A nanobody against a CheW-like domain

The target is a CheW-like domain-containing protein from Campylobacterales: MSIIESNQLLTFKLGNETYGIQISKVREILTYPTVTPIPDASRWVKGVINLRGEVAPVIDLRVRFNINNDPVYTNRTIIIAVKTQDARMIGLVVDEVSDMENAELDRLYPAPDMGTSIAPEYLKGLFKKEDKMIVILDIDRILDKEEMQKLSRQSPETTHVLSASA

The starting design is a 118-residue nanobody: QVQLVESGGGLVQAGGSLRLSCAASRSISHLFSMGWYRQAPGKQRELVADIQLAGYPYYADSVKGRFTIARDNAKNTAYLQMNSLKPEDTAVYYCNARDISRGSEYLWGQGTQVTVSS

Folding the sequences together gives this model.
């Protein structure tokens, strides 16, 4: 009953490969806004945005995974906003959003030790569709604990006061 | 390609209720979100509420607790229940949707007038 909706993937491109995120984790798809930089952040953390009153770090997956280390940001650049298991909002920059796919269980495979551009520790697995392979990301593992703690160093008392002022 | 048609607007007394509907002309399997914006005379169009395919609603602070959004994917329709209406809710309400198969562009309806008299 609920398996069909819980098995849907939002697919997108990073370079020449197709990736997927469970649709249940996706909150919004938007174009790249003005981003407030974070001092001393990793180069793949572009900064923060205020997303409907919630502060969200913006992560460029192309840079994070060394797929494109010098991407261009335009008003056509896409951010996928996701909510992590611990209820934090993250914006993910991708090359393009493609479509929604139903991930059938008999076409799911474990994340391989090699053969993908992204290390298996960041993957939930693979879904094969005809002649294509969709690499399923584990969005809860994209930020390490140190980056999450940097974003949490702002006061915990309000989300509104924590709107990006840097 | 996909067209959005709003209905359910009208004149209502303050404290009253209205229910807006937005029907999509085709299957909504590619509509990631559906929702409403409103525009009052002399003001900018503003987001009122939307709801994602997975069922997560969002409400502007000005309507939170008074308005409820839902979507019925089998009927390709979204609904906005507007309770405890105030004169400041008077506006043209535009249904919108985000069609991910079209480069994640917004689709817009023609709008429906909601007038709340004091």
């Amino acid at each position: 009953m609920s398996i069909i909706e819980s098995n849907q993937l939002l697919t997108f491109k990073l370079g020449n490969e197709t990736y997927g995120i469970q649709i249940s984790k996706v909150r919004e798809i938007l174009t790249y806004p003005t981003v407030t930089p974070i001092p001393d952040a990793s180069r793949w953390v572009k900064g923060v945005i205020n997303l409907r009153g919630e502060v969200a770090p913006v992560i460029d997956l192309r840079v994070r995974f060394n797929i494109n280390n010098d991407p261009v940001y335009t008003n056509r650049t896409i951010i996928i906003a996701v909510k992590t298991q611990d209820a934090r909002m993250i914006g993910l920059v991708v090359d393009e959003v493609s479509d929604m796919e139903n991930a059938e269980l008999d076409r799911l495979y474990p994340a391989p030790d090699m053969g993908t551009s992204i290390a298996p520790e960041y993957l939930k697995g693979l879904f094969k569709k005809e002649d294509k392979m969709i690499v399923i990301l584990d969005i809860d593992r994209i930020l390490d604990k140190e980056e999450m703690q940097k974003l949490s160093r702002q006061s915990p008392e309000t989300t509104h006061v924590l709107s990006a002022s840097a | 390609q996909v067209q959005l048609v709003e209905s359910g607007g009208g004149l209502v007394q303050a404290g009253g209720s209205l229910r807006l509907s937005c029907a999509a002309s085709r299957s909504i399997s590619h509509l990631f979100s559906m929702g409403w914006y409103r525009q009052a005379p002399g003001k900018q169009r503003e987001l009122v509420a939307d709801i994602q395919l997975a069922g997560y609603p969002y409400y502007a602070d000005s309507v939170k607790g008074r308005f409820t959004i839902a979507r019925d994917n089998a009927k390709n329709t979204a609904y906005l229940q507007m309770n405890s209406l105030k004169p400041e809710d008077t506006a043209v309400y535009y249904c919108n949707a985000r069609d991910i198969s079209r480069g994640s562009e917004y689709l817009w309806g023609q709008g429906t007038q909601v007038t709340v008299s004091s």

Numbering runs sequentially along each chain, not by an antibody scheme. The nanobody sits across target strands carrying Arg27 to Ile29 and Val97 to Met100. CDR1 and CDR3 reach both stretches, while CDR2 extends to the target's helical Ser24 and loop residue Arg52. All structures and binding changes here are computed predictions, not observations.

1. Q: Ser101 in CDR3 grazes target Ser98. Does predicted binding survive S101R intact? A: Yes, intact. The arginine only brushes target Val97, Ser98 and Asp99, apparently adding little. The starting design remains the current lead.

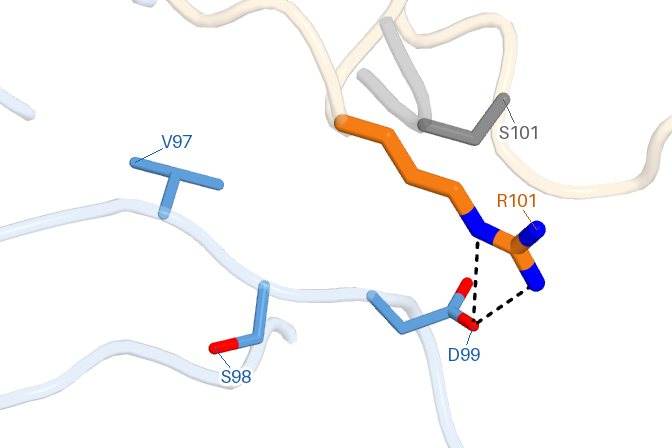
S101R beside target Val97, Ser98 and Asp99, with the old side chain gray, the new one orange and target residues blue. Only one of the repeated predictions is pictured each time, with dashes for its possible hydrogen bonds; the discussion ignores those that don't recur across predictions.

2. Q: Leu53 in CDR2 rests against target Met100. Would the L53V candidate be expected to bind less well than the current lead? A: No, better, and it becomes the lead. Valine meets target Ile23, while binder Gln52 trades packing against target Arg27 for a hydrogen bond to Ile23's backbone. The shorter side chain may let the loop settle closer.

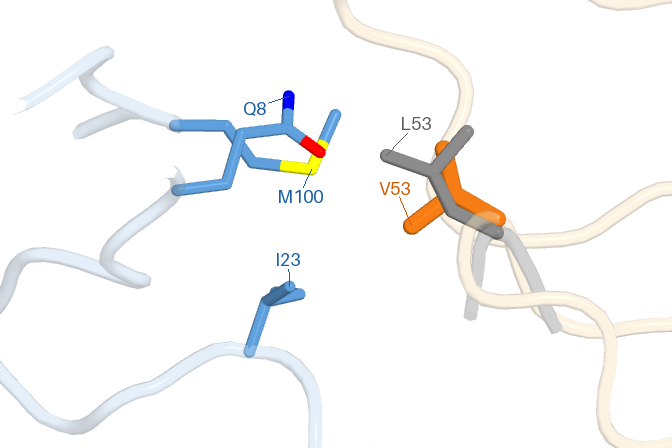
L53V with target Gln8, Ile23 and Met100.

3. Q: Gln52 in CDR2 hydrogen-bonds to the backbone of target Ile23 and Val26. Which way does predicted affinity move with Q52T? A: Upward, and the substitution is kept. Threonine gives up those bonds and leans on target Arg27, so compact packing seems worth more here.

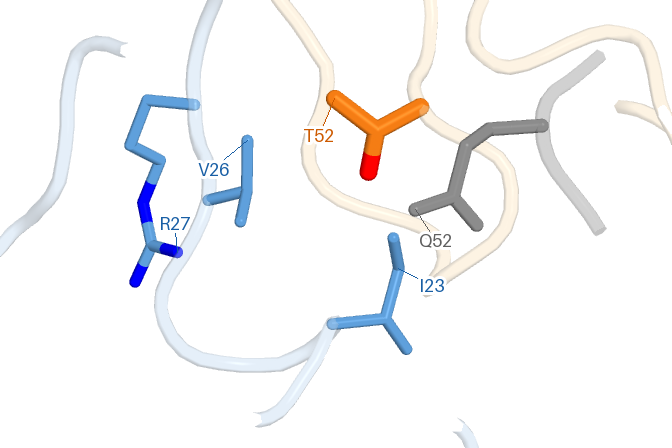
Q52T with target Ile23, Val26 and Arg27.

4. Q: Phe32 in CDR1 covers target Ile23 and Val26 through Ile29, and Val53 also touches Ile23. What do F32K and V53R together do to the modelled interaction? A: They loosen it severely and are dropped. No reliable binding arrangement emerges. Positive charges probably suit this largely hydrophobic patch poorly, though neither substitution can be blamed alone.

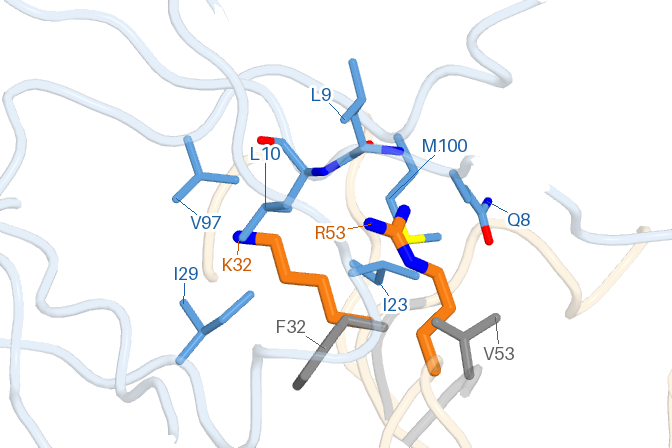
F32K and V53R overlaid on the earlier pose, near target Leu10, Ile23, Ile29, Val97 and Met100.

5. Q: Tyr56 in CDR2 lies against target Ser24 and Arg27. Is Y56K a predicted improvement over the current lead? A: No, a step backward. Lysine only skims those residues, and binder Thr52 loses Arg27 too. A flat ring likely suits the arginine better than another positive charge does.

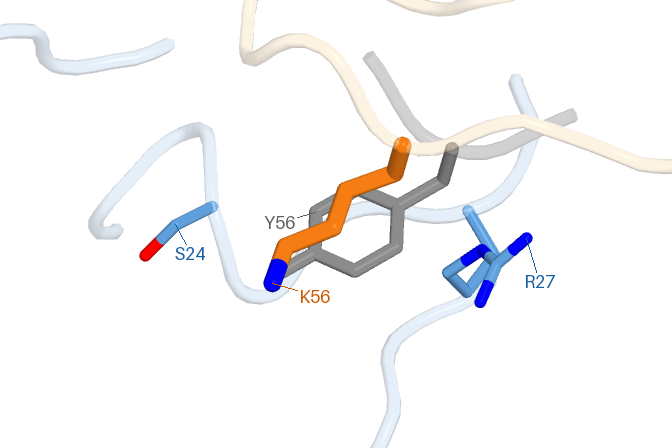
Y56K with target Ser24 and Arg27.

6. Q: Leu31 in CDR1 lightly touches target Met100. How would L31R change the modelled interaction? A: It would weaken it greatly, leaving the nanobody's placement uncertain. So faint a contact does not explain this; leucine may help shape the loop.

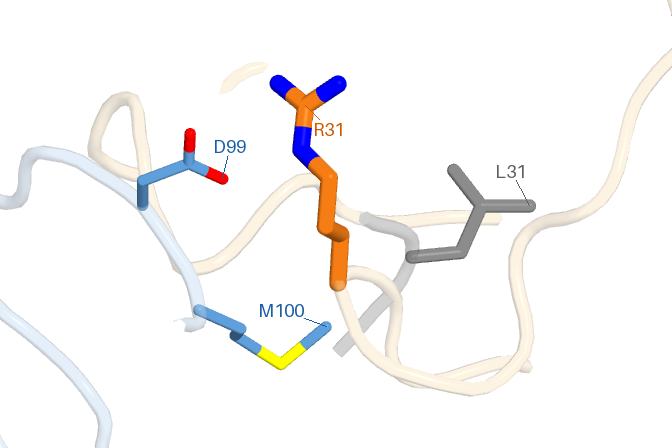
L31R overlaid on the earlier pose, near target Asp99 and Met100.

7. Q: Ala54 in CDR2 grazes target Ile23 and Ser24, while Ile100 in CDR3 presses against target Val97, Asp99 and Met100. Does predicted binding survive A54G with I100R? A: No, it weakens sharply, and no dependable complex is found. Arginine may crowd a hydrophobic site, or glycine may slacken CDR2; the pairing leaves this open.

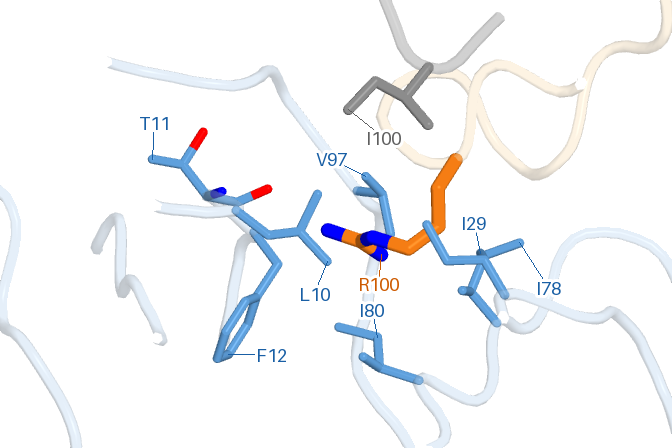
I100R overlaid on the earlier pose, near target Leu10, Phe12, Ile29, Ile78 and Val97.

8. Q: In CDR2, Tyr56 meets target Ser24 and Arg27, and Tyr58 meets target Arg52. Would a candidate with Y56H and Y58P be expected to bind less well? A: Yes, far less well, with no trustworthy placement. Both tyrosine contacts are at stake, and proline may distort the backbone, but their shares cannot be separated.

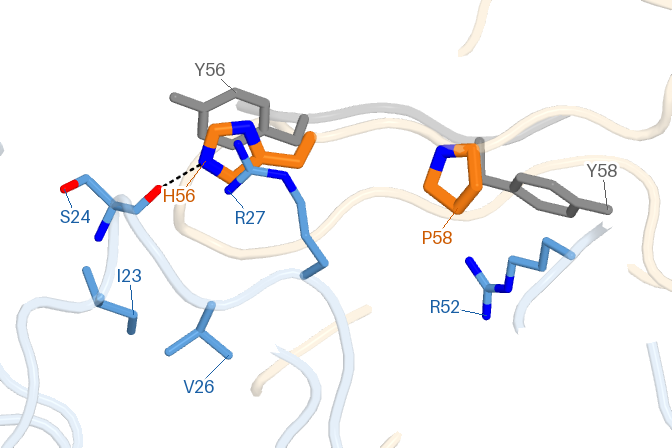
Y56H and Y58P with target Ile23, Ser24, Val26, Arg27 and Arg52.

9. Q: Ile28 in CDR1 has no lasting target contact, while Ile100 touches target Val97, Asp99 and Met100. Where does predicted affinity go with I28V and I100V? A: Upward, and both are carried forward. Val28 stays clear of the target; Val100 keeps its neighbours and adds target Leu10. A snugger fit is plausible, although Val28 could contribute indirectly.

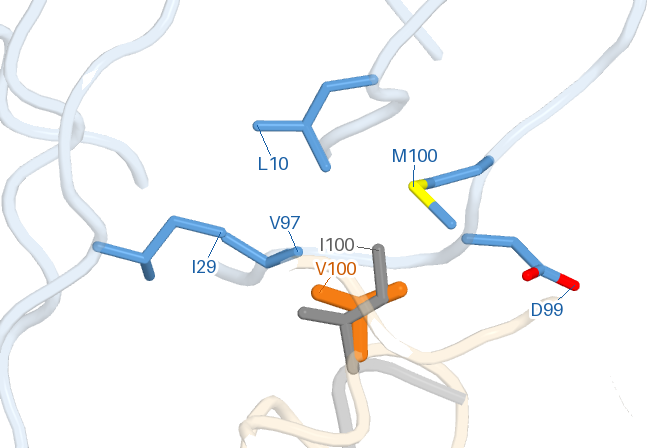
I100V with target Leu10, Ile29, Val97, Asp99 and Met100.

10. Q: Thr52 sits against target Arg27. What does T52D do to the modelled interaction? A: It loosens it greatly. Aspartate forms no salt bridge with Arg27 and merely brushes target Val26. Binder Ser104 gains target Ile78, but Phe32 loses target Met100 and Tyr56 loses target Ser24. An unpaired charge probably unsettles the fit.

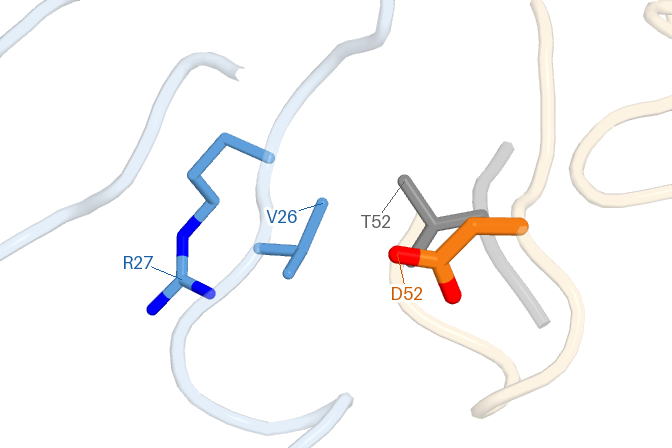
T52D with target Val26 and Arg27.

11. Q: The current lead still has Thr52 against target Arg27. Is T52S a predicted improvement? A: No, a step backward. Serine holds no steady contact, and binder Phe32 loses target Met100. Since the hydroxyl remains, threonine's methyl group likely supplies the useful packing.

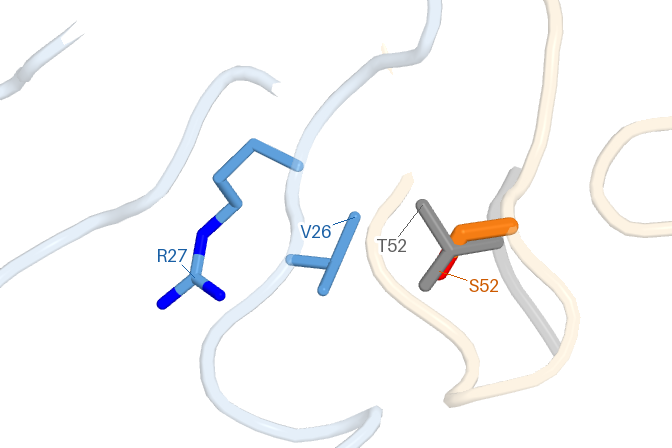
T52S with target Val26 and Arg27.

12. Q: Tyr58 lies along target Arg52. How would Y58Q change the modelled interaction? A: It would weaken it. Glutamine touches and hydrogen-bonds to Arg52, and binder Leu47 gains contact there, but binder Asp50 loses its salt bridge to that arginine. The ring may hold Arg52 in position for the bridge.

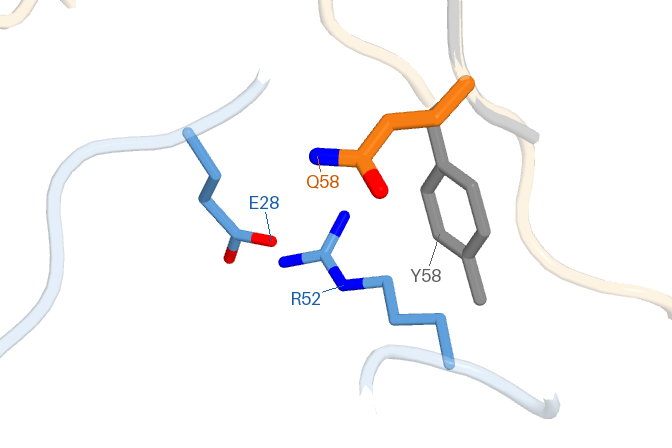
Y58Q with target Glu28 and Arg52.

13. Q: In CDR3, Arg98 rests on target Ile29 and hydrogen-bonds to its backbone, while Ser101 grazes target Ser98 and Asp99. Does predicted binding survive R98Q with S101R? A: Yes, and it improves, so both join the current lead. Gln98 keeps the hydrogen bond, and Arg101 lies against Asp99 in a salt bridge. S101R alone made little difference in the starting design, so its bridge may depend on R98Q or on the intervening substitutions.

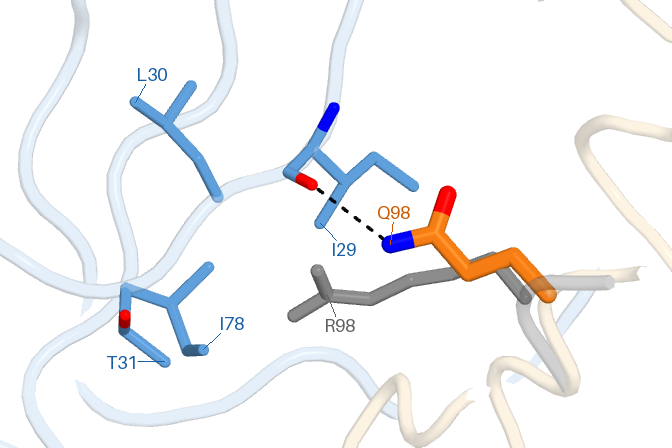
R98Q with target Ile29, Leu30, Thr31 and Ile78.

14. Q: Phe32 contacts target Ile23, Val26 through Ile29, and Met100, while Gln98 bonds to Ile29's backbone. Would a candidate with F32W and Q98W be expected to bind less well? A: Yes, far less well, with no credible arrangement on the target. The larger rings may overcrowd the surface around Ile29, though either could be responsible.

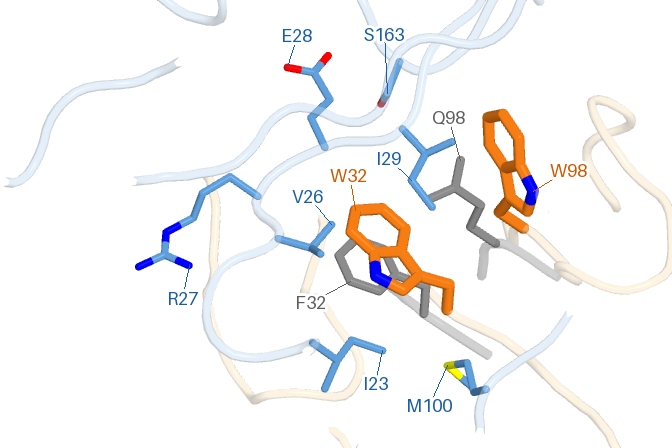
F32W and Q98W with target Ile23, Val26 through Ile29, and Met100.

15. Q: His30 in CDR1 now only skims target Asp99 and Met100. Which way does predicted affinity move with H30K? A: It stays about level, and the lead keeps histidine. Lysine lies against Asp99, forms a salt bridge with it and hydrogen-bonds to Met100's backbone. Perhaps these add little because binder Arg101 already pairs with Asp99.

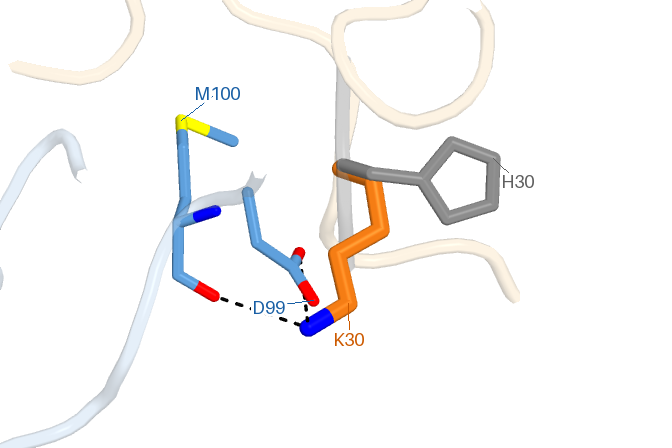
H30K with target Asp99 and Met100.

16. Q: Ser104 in CDR3 brushes target Ile29 and Val97. What does S104T do to the modelled interaction? A: Nothing notable, so the lead is unchanged. Threonine nestles against target Ile29, Leu30, Thr31 and Ile78, and binder Val100 gains contact with target Leu10 and Met100. Why this brings no benefit is unclear.

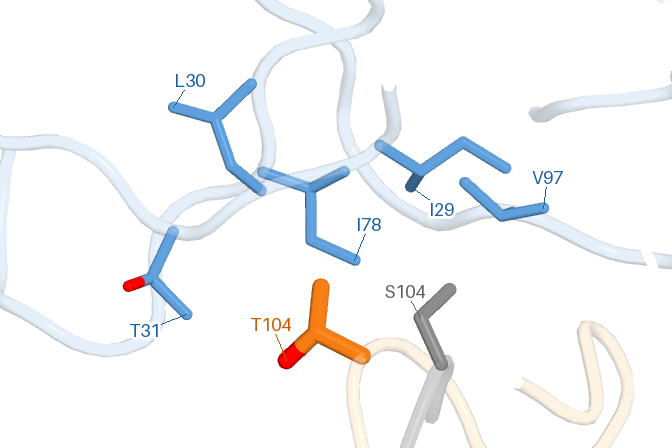
S104T with target Ile29, Leu30, Thr31, Ile78 and Val97.

The best design is candidate 13, which carries I28V, Q52T, L53V, R98Q, I100V and S101R. It has a confidently modelled interface and is predicted to bind far better than the start: QVQLVESGGGLVQAGGSLRLSCAASRSVSHLFSMGWYRQAPGKQRELVADITVAGYPYYADSVKGRFTIARDNAKNTAYLQMNSLKPEDTAVYYCNAQDVRRGSEYLWGQGTQVTVSS

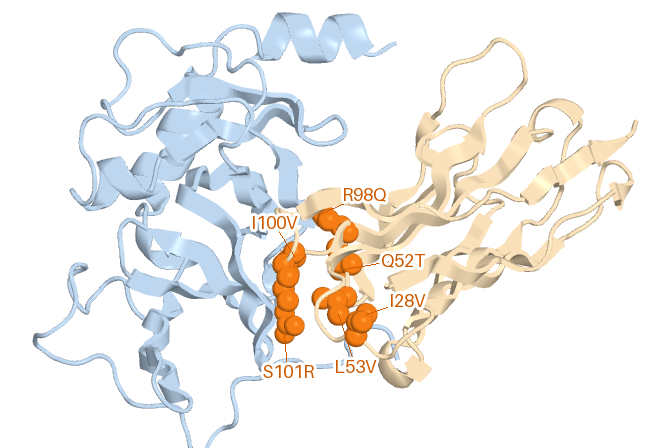
The final complex, with the target pale blue, the binder pale orange and side chains differing from the start as orange spheres.

The predictions favor a binder with Phe32 spread over the target's Ile23-to-Ile29 surface, surrounded by compact, branched side chains: Thr52 against target Arg27, Val53 against target Ile23 and Met100, and Val100 against target Val97 and Asp99. They favor tyrosines at binder positions 56 and 58, facing target Arg27 and Arg52. The preferred polar links join binder Asp50 to target Arg52, Gln98 to the target's Ile29 backbone, and Arg101 to target Asp99.

They argue against charge at binder positions 31, 52 and 56, and against trimming Thr52 to serine. Evidence against charge at 32, 53 and 100, tryptophan at 32 and 98, and proline at 58 comes only from paired substitutions. Extra contacts at positions 30 and 104 bring no predicted gain.